# Editing a nanobody against a glutaredoxin

The target is a glutaredoxin from Sanguibacter gelidistatuariae. The site spans a helical face and neighbouring strands, mixing hydrophobic and charged side chains.

Target sequence: MVGTSAQTNRGDHVTTPTAPALTVTVVTANACHHCHDAIDVLMKNALSYQIDVREVPSSCAEGRELIATHRPPMSPLVLINGEYFSSGRLPRKKLRDYLNAHATPVVVDSDLTPQAARHHG

Starting nanobody: QVQLVESGGGLVQPGGSLRLSCAASGFTFIYSLMGWFRQDPGKEREFVAALFPSGDDAAYADSVKGRFTISRDNAKNTLYLQMNNPKPEDTAVYYCARISVSGNKLDAENVDYWGQGTQVTVSS

The predicted pose of the binder on its target:
């Protein structure tokens, strides 16, 4: 193997990102009535707000650690940017208020987008 | 290892019907946003339909609304596309997909896993 150049940390450019997406972590369990609803609601909100929805099973190492740390009384455990948000049934008003206050809205072109329009009736 | 295996493609007459299936494994299907895309040769993959984990909310491309129905069977880890009244312009390779909501759109750029595809041909 030929030698490689040393990598130097150069701050030769700094990009100013748009406001970062909020990471919403849902720690789930099998046969969890509220887990379906929580993930479903969050994914639908991801069409309106810049959020990333991340499912973590409670049976994996990360999920076990999160349960041990936060000790939620019910599933699912929901964290936003690593901070406790809720457990059990996802509180829709609390979520909506939180997203309005802290999340960047998705800008949608009203003329047309190839993305599907979703509306839950 | 994530796998999405489509089946049920083939030749269909205009006005007939065809049901596509996608067997899923290697991930938590019941919590996944799943969809169907299609591709004509030389074109980009085009959104057809998506189904949220609840199974009661679906999104459809305008070109297929009222004719195609997406559904899922969580006990079998299987996604379906019922194609009623197909038209020659529905001829394409159909792909099962798991859609990430990162990027906030239901388009091909937000698909994290693709199936191998199944050909649907609507005869003239």
């Amino acid at each position: 193997m030929v030698g490689t150049s040393a990598q130097t940390n150069r701050g030769d450019h700094v990009t100013t990102p748009t406001a970062p997406a909020l990471t919403v972590t849902v720690v789930t369990a099998n046969a969890c009535h509220h887990c379906h609803d929580a993930i479903d609601v969050l994914m639908k909100n991801a069409l309106s707000y810049q959020i990333d929805v991340r499912e973590v099973p409670s049976s994996c190492a990360e999920g076990r650690e999160l349960i041990a740390t936060h000790r939620p009384p019910m599933s699912p455990l929901v964290l936003i940017n690593g901070e406790y948000f809720s457990s059990g049934r996802l509180p829709r008003k609390k979520l909506r208020d939180y997203l309005n206050a802290h999340a960047t809205p998705v800008v949608v072109d009203s003329d047309l987008t190839p993305q599907a329009a979703r509306h839950h009736g | 290892q994530v796998q999405l295996v489509e089946s049920g493609g083939g030749l269909v007459q205009p006005g007939g019907s065809l049901r596509l299936s996608c067997a899923a494994s290697g991930f938590t299907f019941i919590y996944s946003l799943m969809g169907w895309f299609r591709q004509d040769p030389g074109k980009e993959r085009e959104f057809v339909a998506a189904l949220f984990p609840s199974g009661d909310d679906a999104a459809y491309a305008d070109s297929v609304k009222g004719r195609f129905t997406i559904s899922r069977d969580n006990a079998k880890n299987t996604l379906y596309l019922q194609m009623n009244n197909p038209k020659p312009e529905d001829t394409a390779v159909y792909y099962c997909a798991r859609i990430s909501v990162s990027g906030n759109k239901l388009d091909a750029e937000n698909v994290d896993y693709w199936g191998q595809g199944t050909q649907v041909t609507v005869s003239s």

All structures and outcomes here are computed, and none is measured. Numbering runs sequentially along each chain, without an antibody scheme. Every edit is to the nanobody, and each trial is compared with the parent, the best design so far.

## Trial 1: I to M at position 30, I to L at position 99

How do these CDR1 and CDR3 edits fare?

Prediction: The design ranks about the same, and the parent stays. M30 keeps the backbone hydrogen bond to target H36 and adds side-chain packing there, without evident benefit. Position 99 has no steady contact either way.

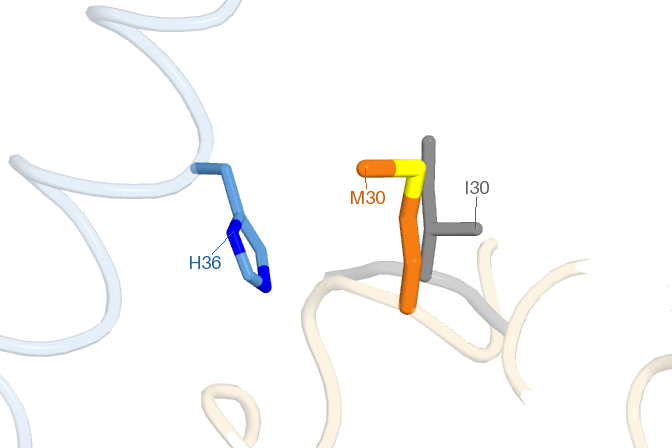
I to M at position 30 beside target H36, with the old side chain gray, the new orange and target residues blue. Only one of the repeated predictions is pictured each time, with dashes for its possible hydrogen bonds; the description keeps to bonds found in a majority of the models.

## Trial 2: I to M at position 30, Y to L at position 31

What follows from these neighbouring CDR1 edits?

Prediction: The pair underperforms in silico and is dropped. The parent's Y31 lies against target T28, C35, H36, I39 and E55, whereas the variant cannot be placed reliably. Since M30 was tolerated before, losing the broad aromatic ring is the likelier cause.

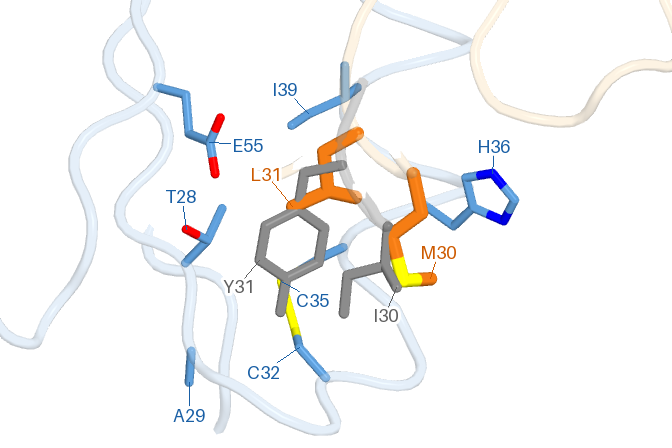
The edits at positions 30 and 31, with target C35, H36, I39 and E55.

## Trial 3: I to M at position 30, D to E at position 57

How does this CDR1 and CDR2 pairing compare?

Prediction: It ranks better and becomes the parent. M30 again rests on target H36. The longer E57 keeps the salt bridge to target K44 while escaping the like charge of target D40, which plausibly helps. As the pose shifts, binder D56 also pairs with K44.

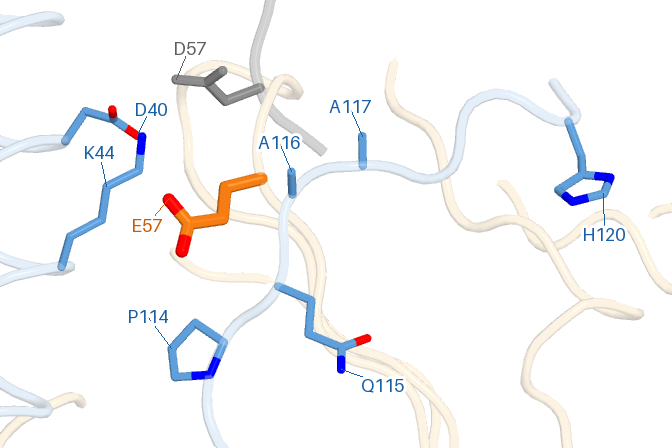
D to E at position 57, with target D40 and K44.

## Trial 4: Y to K at position 31, D to S at position 56

What happens with lysine in CDR1 and serine in CDR2?

Prediction: The modelled interaction gets much weaker, so neither is kept. K31 holds none of tyrosine's contacts, and binder M30 leaves target H36. S56 trades the salt bridge with target K44 for hydrogen bonds to target D37 and D40, apparently too little compensation.

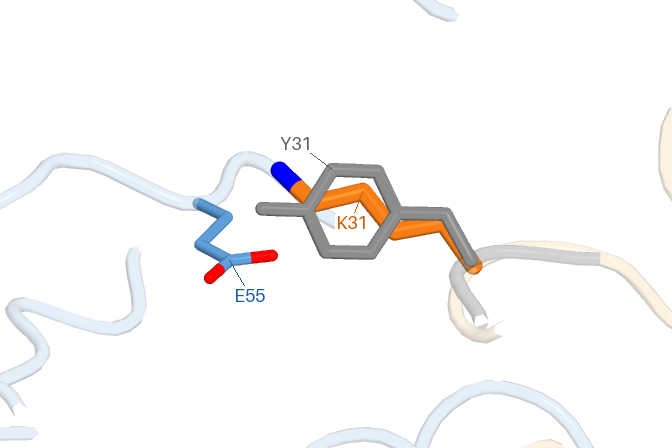
Y to K at position 31 near target E55, with the old binder laid onto the new pose.

## Trial 5: Y to M at position 31, K to F at position 105

Do these CDR1 and CDR3 edits alter the ranking?

Prediction: The design ranks far worse and is discarded. No dependable pose emerges. K105 had no steady contact to lose, so suspicion falls on replacing tyrosine's flat ring with a flexible chain.

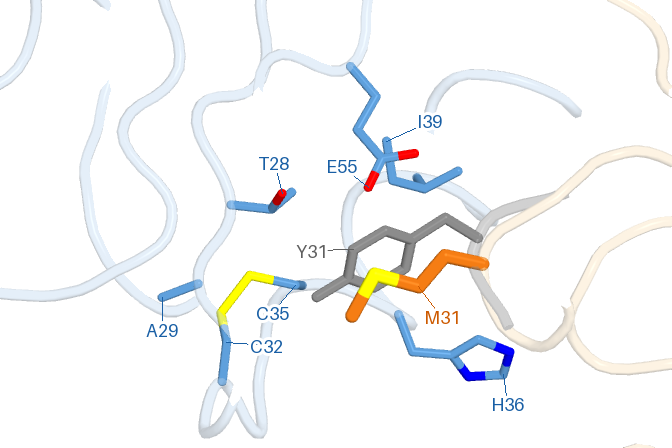
Y to M at position 31, with target C35, H36, I39 and E55.

## Trial 6: K to L at position 105, L to F at position 106

What comes of these adjacent CDR3 edits?

Prediction: The design outperforms the parent by a wide margin in silico and replaces it. Unlike the lysine, L105 settles against target A46 and L47, while F106 retains the L47 contact. The pose shifts, adding hydrogen bonds from the backbones of binder V101 and G103 to target V53 and D52. Covering a hydrophobic patch and anchoring the loop may both contribute.

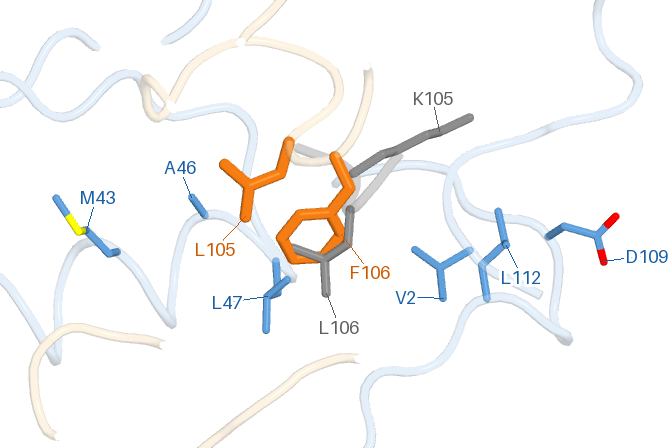
The edits at positions 105 and 106, with target M43, A46 and L47.

## Trial 7: S to G at position 54, S to R at position 100, D to T at position 107

Where does this CDR2 and CDR3 combination rank?

Prediction: It ranks better, and all three edits carry forward. G54 loses serine's side-chain hydrogen bonds to target D40 and K44 but keeps the backbone bond to D40. Positions 100 and 107 remain without steady contacts. Binder S102 gains a hydrogen bond to target D52, while L105 leaves target L47. These contacts do not clearly explain the gain.

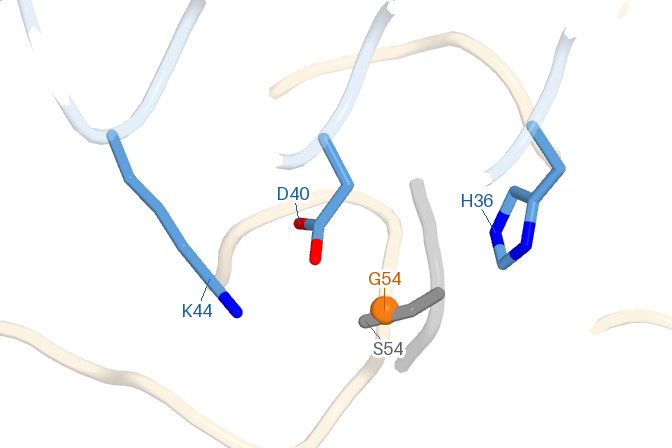
S to G at position 54, with target H36, D40 and K44.

## Trial 8: D to W at position 56, N to L at position 104

How do these CDR2 and CDR3 replacements perform?

Prediction: They underperform heavily in silico and are dropped. W56 hydrogen-bonds to target D40 and touches K44 but cannot form the salt bridge. L104 newly reaches target A46 and L47, yet binder M30 and P53 lose their backbone bonds to target H36, suggesting a costly displacement.

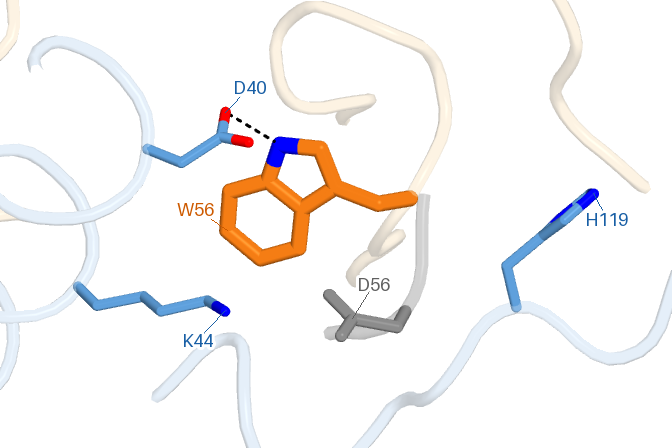
D to W at position 56, with target D40 and K44.

## Trial 9: M to S at position 30, F to D at position 52

What do these polar residues do in CDR1 and CDR2?

Prediction: The modelled interaction becomes far weaker, and the parent stays. In a different pose, S30 loses target H36. F52 covered target M43, K44 and L47, but D52 touches only K44. A carboxylate probably suits this largely hydrophobic surface poorly.

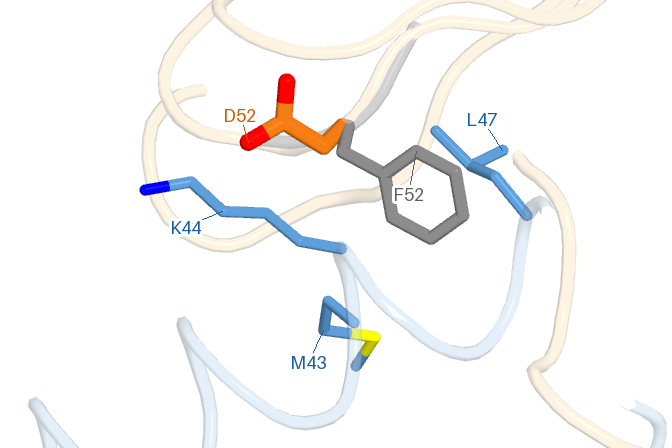
F to D at position 52 with target M43, K44 and L47, the old binder laid onto the new pose.

## Trial 10: G to L at position 54, S to H at position 102

What is the effect of enlarging these CDR2 and CDR3 residues?

Prediction: The variant ranks far worse and is set aside. It docks differently, with L54 against target H36 and I39 and its backbone bond to D40 gone. H102 only grazes target D52, where serine made a hydrogen bond. Either larger residue could be crowding the interface.

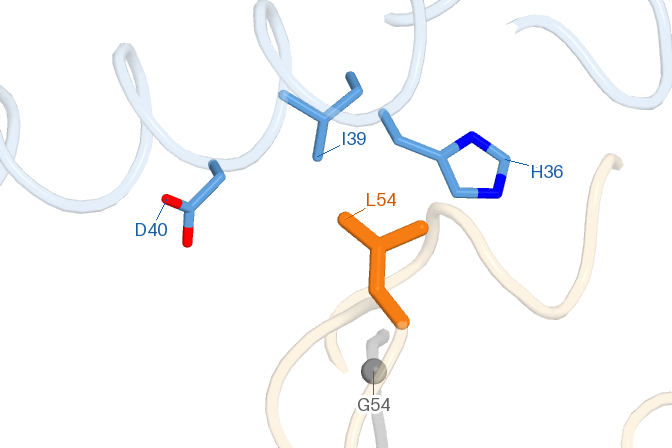
G to L at position 54 with target H36, I39 and D40, the old binder laid onto the new pose.

## Trial 11: Y to D at position 31, G to L at position 54

How does the design respond to these CDR1 and CDR2 edits?

Prediction: It underperforms sharply in silico and is not kept. The pose is too uncertain to read. Aspartate would replace the ring with a negative charge near target E55, and leucine would add bulk beside target D40, so either may be responsible.

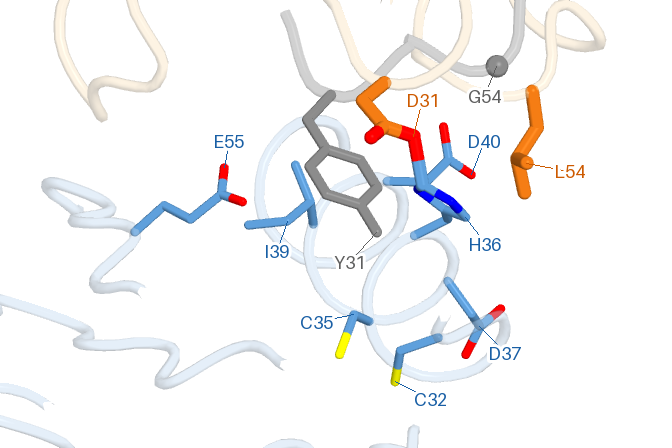
The edits at positions 31 and 54, with target H36, I39, D40 and E55.

## Trial 12: L to F at position 51, E to R at position 57

What results from these two CDR2 edits?

Prediction: The ranking is much worse, leaving the parent in place. R57 forms a salt bridge with target D40 but brings positive charge close to K44, which glutamate had rested against. Position 51 still has no steady contact. Both backbone bonds to target H36 disappear, a loss that the new bridge seemingly cannot offset.

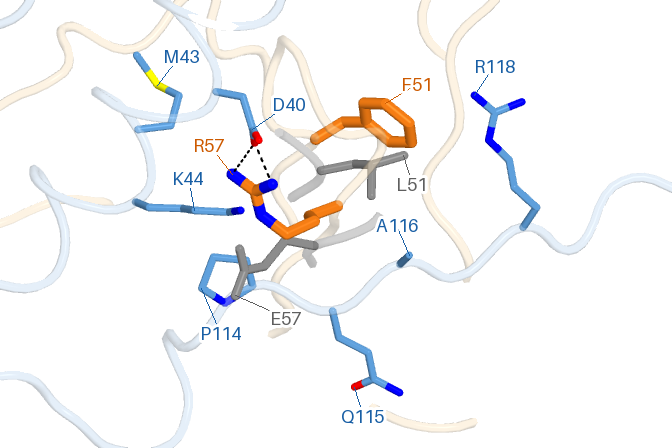
The edits at positions 51 and 57, with target D40, M43 and K44.

## Trial 13: F to V at position 52, F to T at position 106

What happens when these CDR2 and CDR3 side chains shrink?

Prediction: The modelled interaction gets much weaker, and both edits are dropped. V52 still touches target M43, K44 and L47, presumably covering less of them. T106 leaves L47 for target V107 and V108, and binder M30 loses target H36. The rings may help hold the nanobody's orientation.

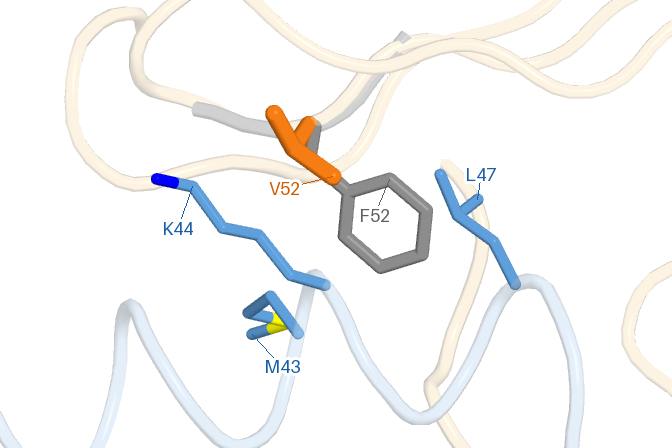
F to V at position 52 with target M43, K44 and L47, the old binder laid onto the new pose.

## Trial 14: Y to T at position 31, L to I at position 51

How does this pair from CDR1 and CDR2 rank?

Prediction: It ranks far worse and is discarded. Its placement is unreliable. L51 had no steady target contact, so the simpler inference is that threonine cannot span tyrosine's patch.

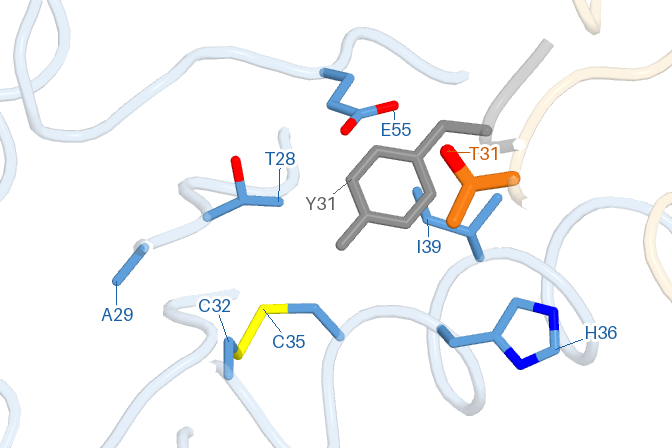
Y to T at position 31, with target C35, H36, I39 and E55.

## Trial 15: G to S at position 54, N to R at position 104

What do serine in CDR2 and arginine in CDR3 bring?

Prediction: The design ranks level with the parent, which is retained. S54 restores hydrogen bonds to target D40 and K44, while position 104 stays without steady contact. Glycine and serine both appear acceptable at 54.

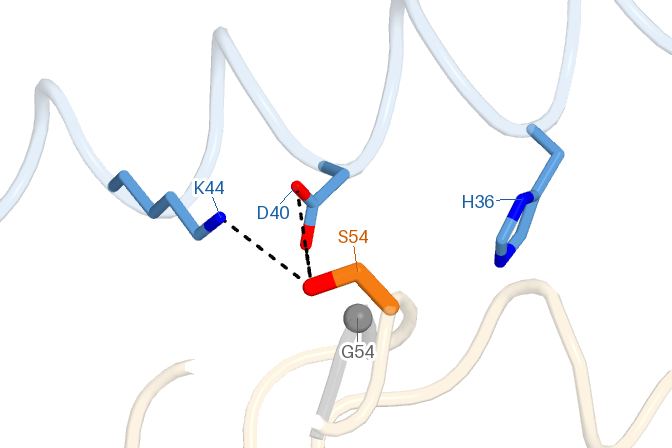
G to S at position 54, with target H36, D40 and K44.

## Trial 16: L to Y at position 33, F to I at position 52, P to Y at position 53

How does this CDR1 and CDR2 trio fare?

Prediction: It underperforms greatly in silico and is dropped. No trustworthy pose is found. In the parent, L33 brushes target M43, F52 covers it, and P53 fits against target D40 and M43. Reshaping this cluster may spoil the fit, but no single edit can be blamed.

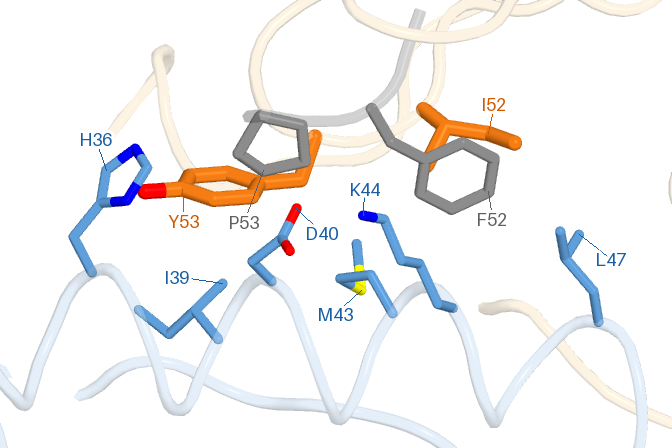
The edits at positions 52 and 53, with target D40, M43, K44 and L47.

## The final design

The best design comes from trial 7 and carries the edits of trials 3, 6 and 7. It ranks far better than the start, with a confidently predicted interface.

Final nanobody: QVQLVESGGGLVQPGGSLRLSCAASGFTFMYSLMGWFRQDPGKEREFVAALFPGGDEAAYADSVKGRFTISRDNAKNTLYLQMNNPKPEDTAVYYCARIRVSGNLFTAENVDYWGQGTQVTVSS

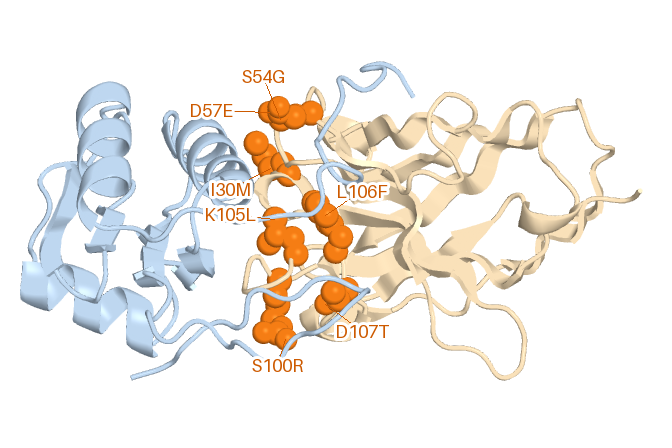
The final complex, with the target pale blue, the binder pale orange and side chains that differ from the start as orange spheres.

## What this target wants from a binder

Because edits came in groups, individual preferences are inferences. The predictions favor tyrosine at binder position 31, against target H36, I39 and their neighbours, and phenylalanine at 52, over target M43, K44 and L47. Every design replacing either ranks worse. They also favor hydrophobic L105 and F106 on target A46 and L47.

Around that packing, they favor a small residue at binder position 54 beside target D40, acidic residues at 56 and 57 near target K44, and preserved hydrogen bonds from binder positions 30 and 53 to target H36 and from 101–103 to target D52 and V53. They argue against bulk at 54, positive charge at 57, and new contacts that come at the expense of these anchors.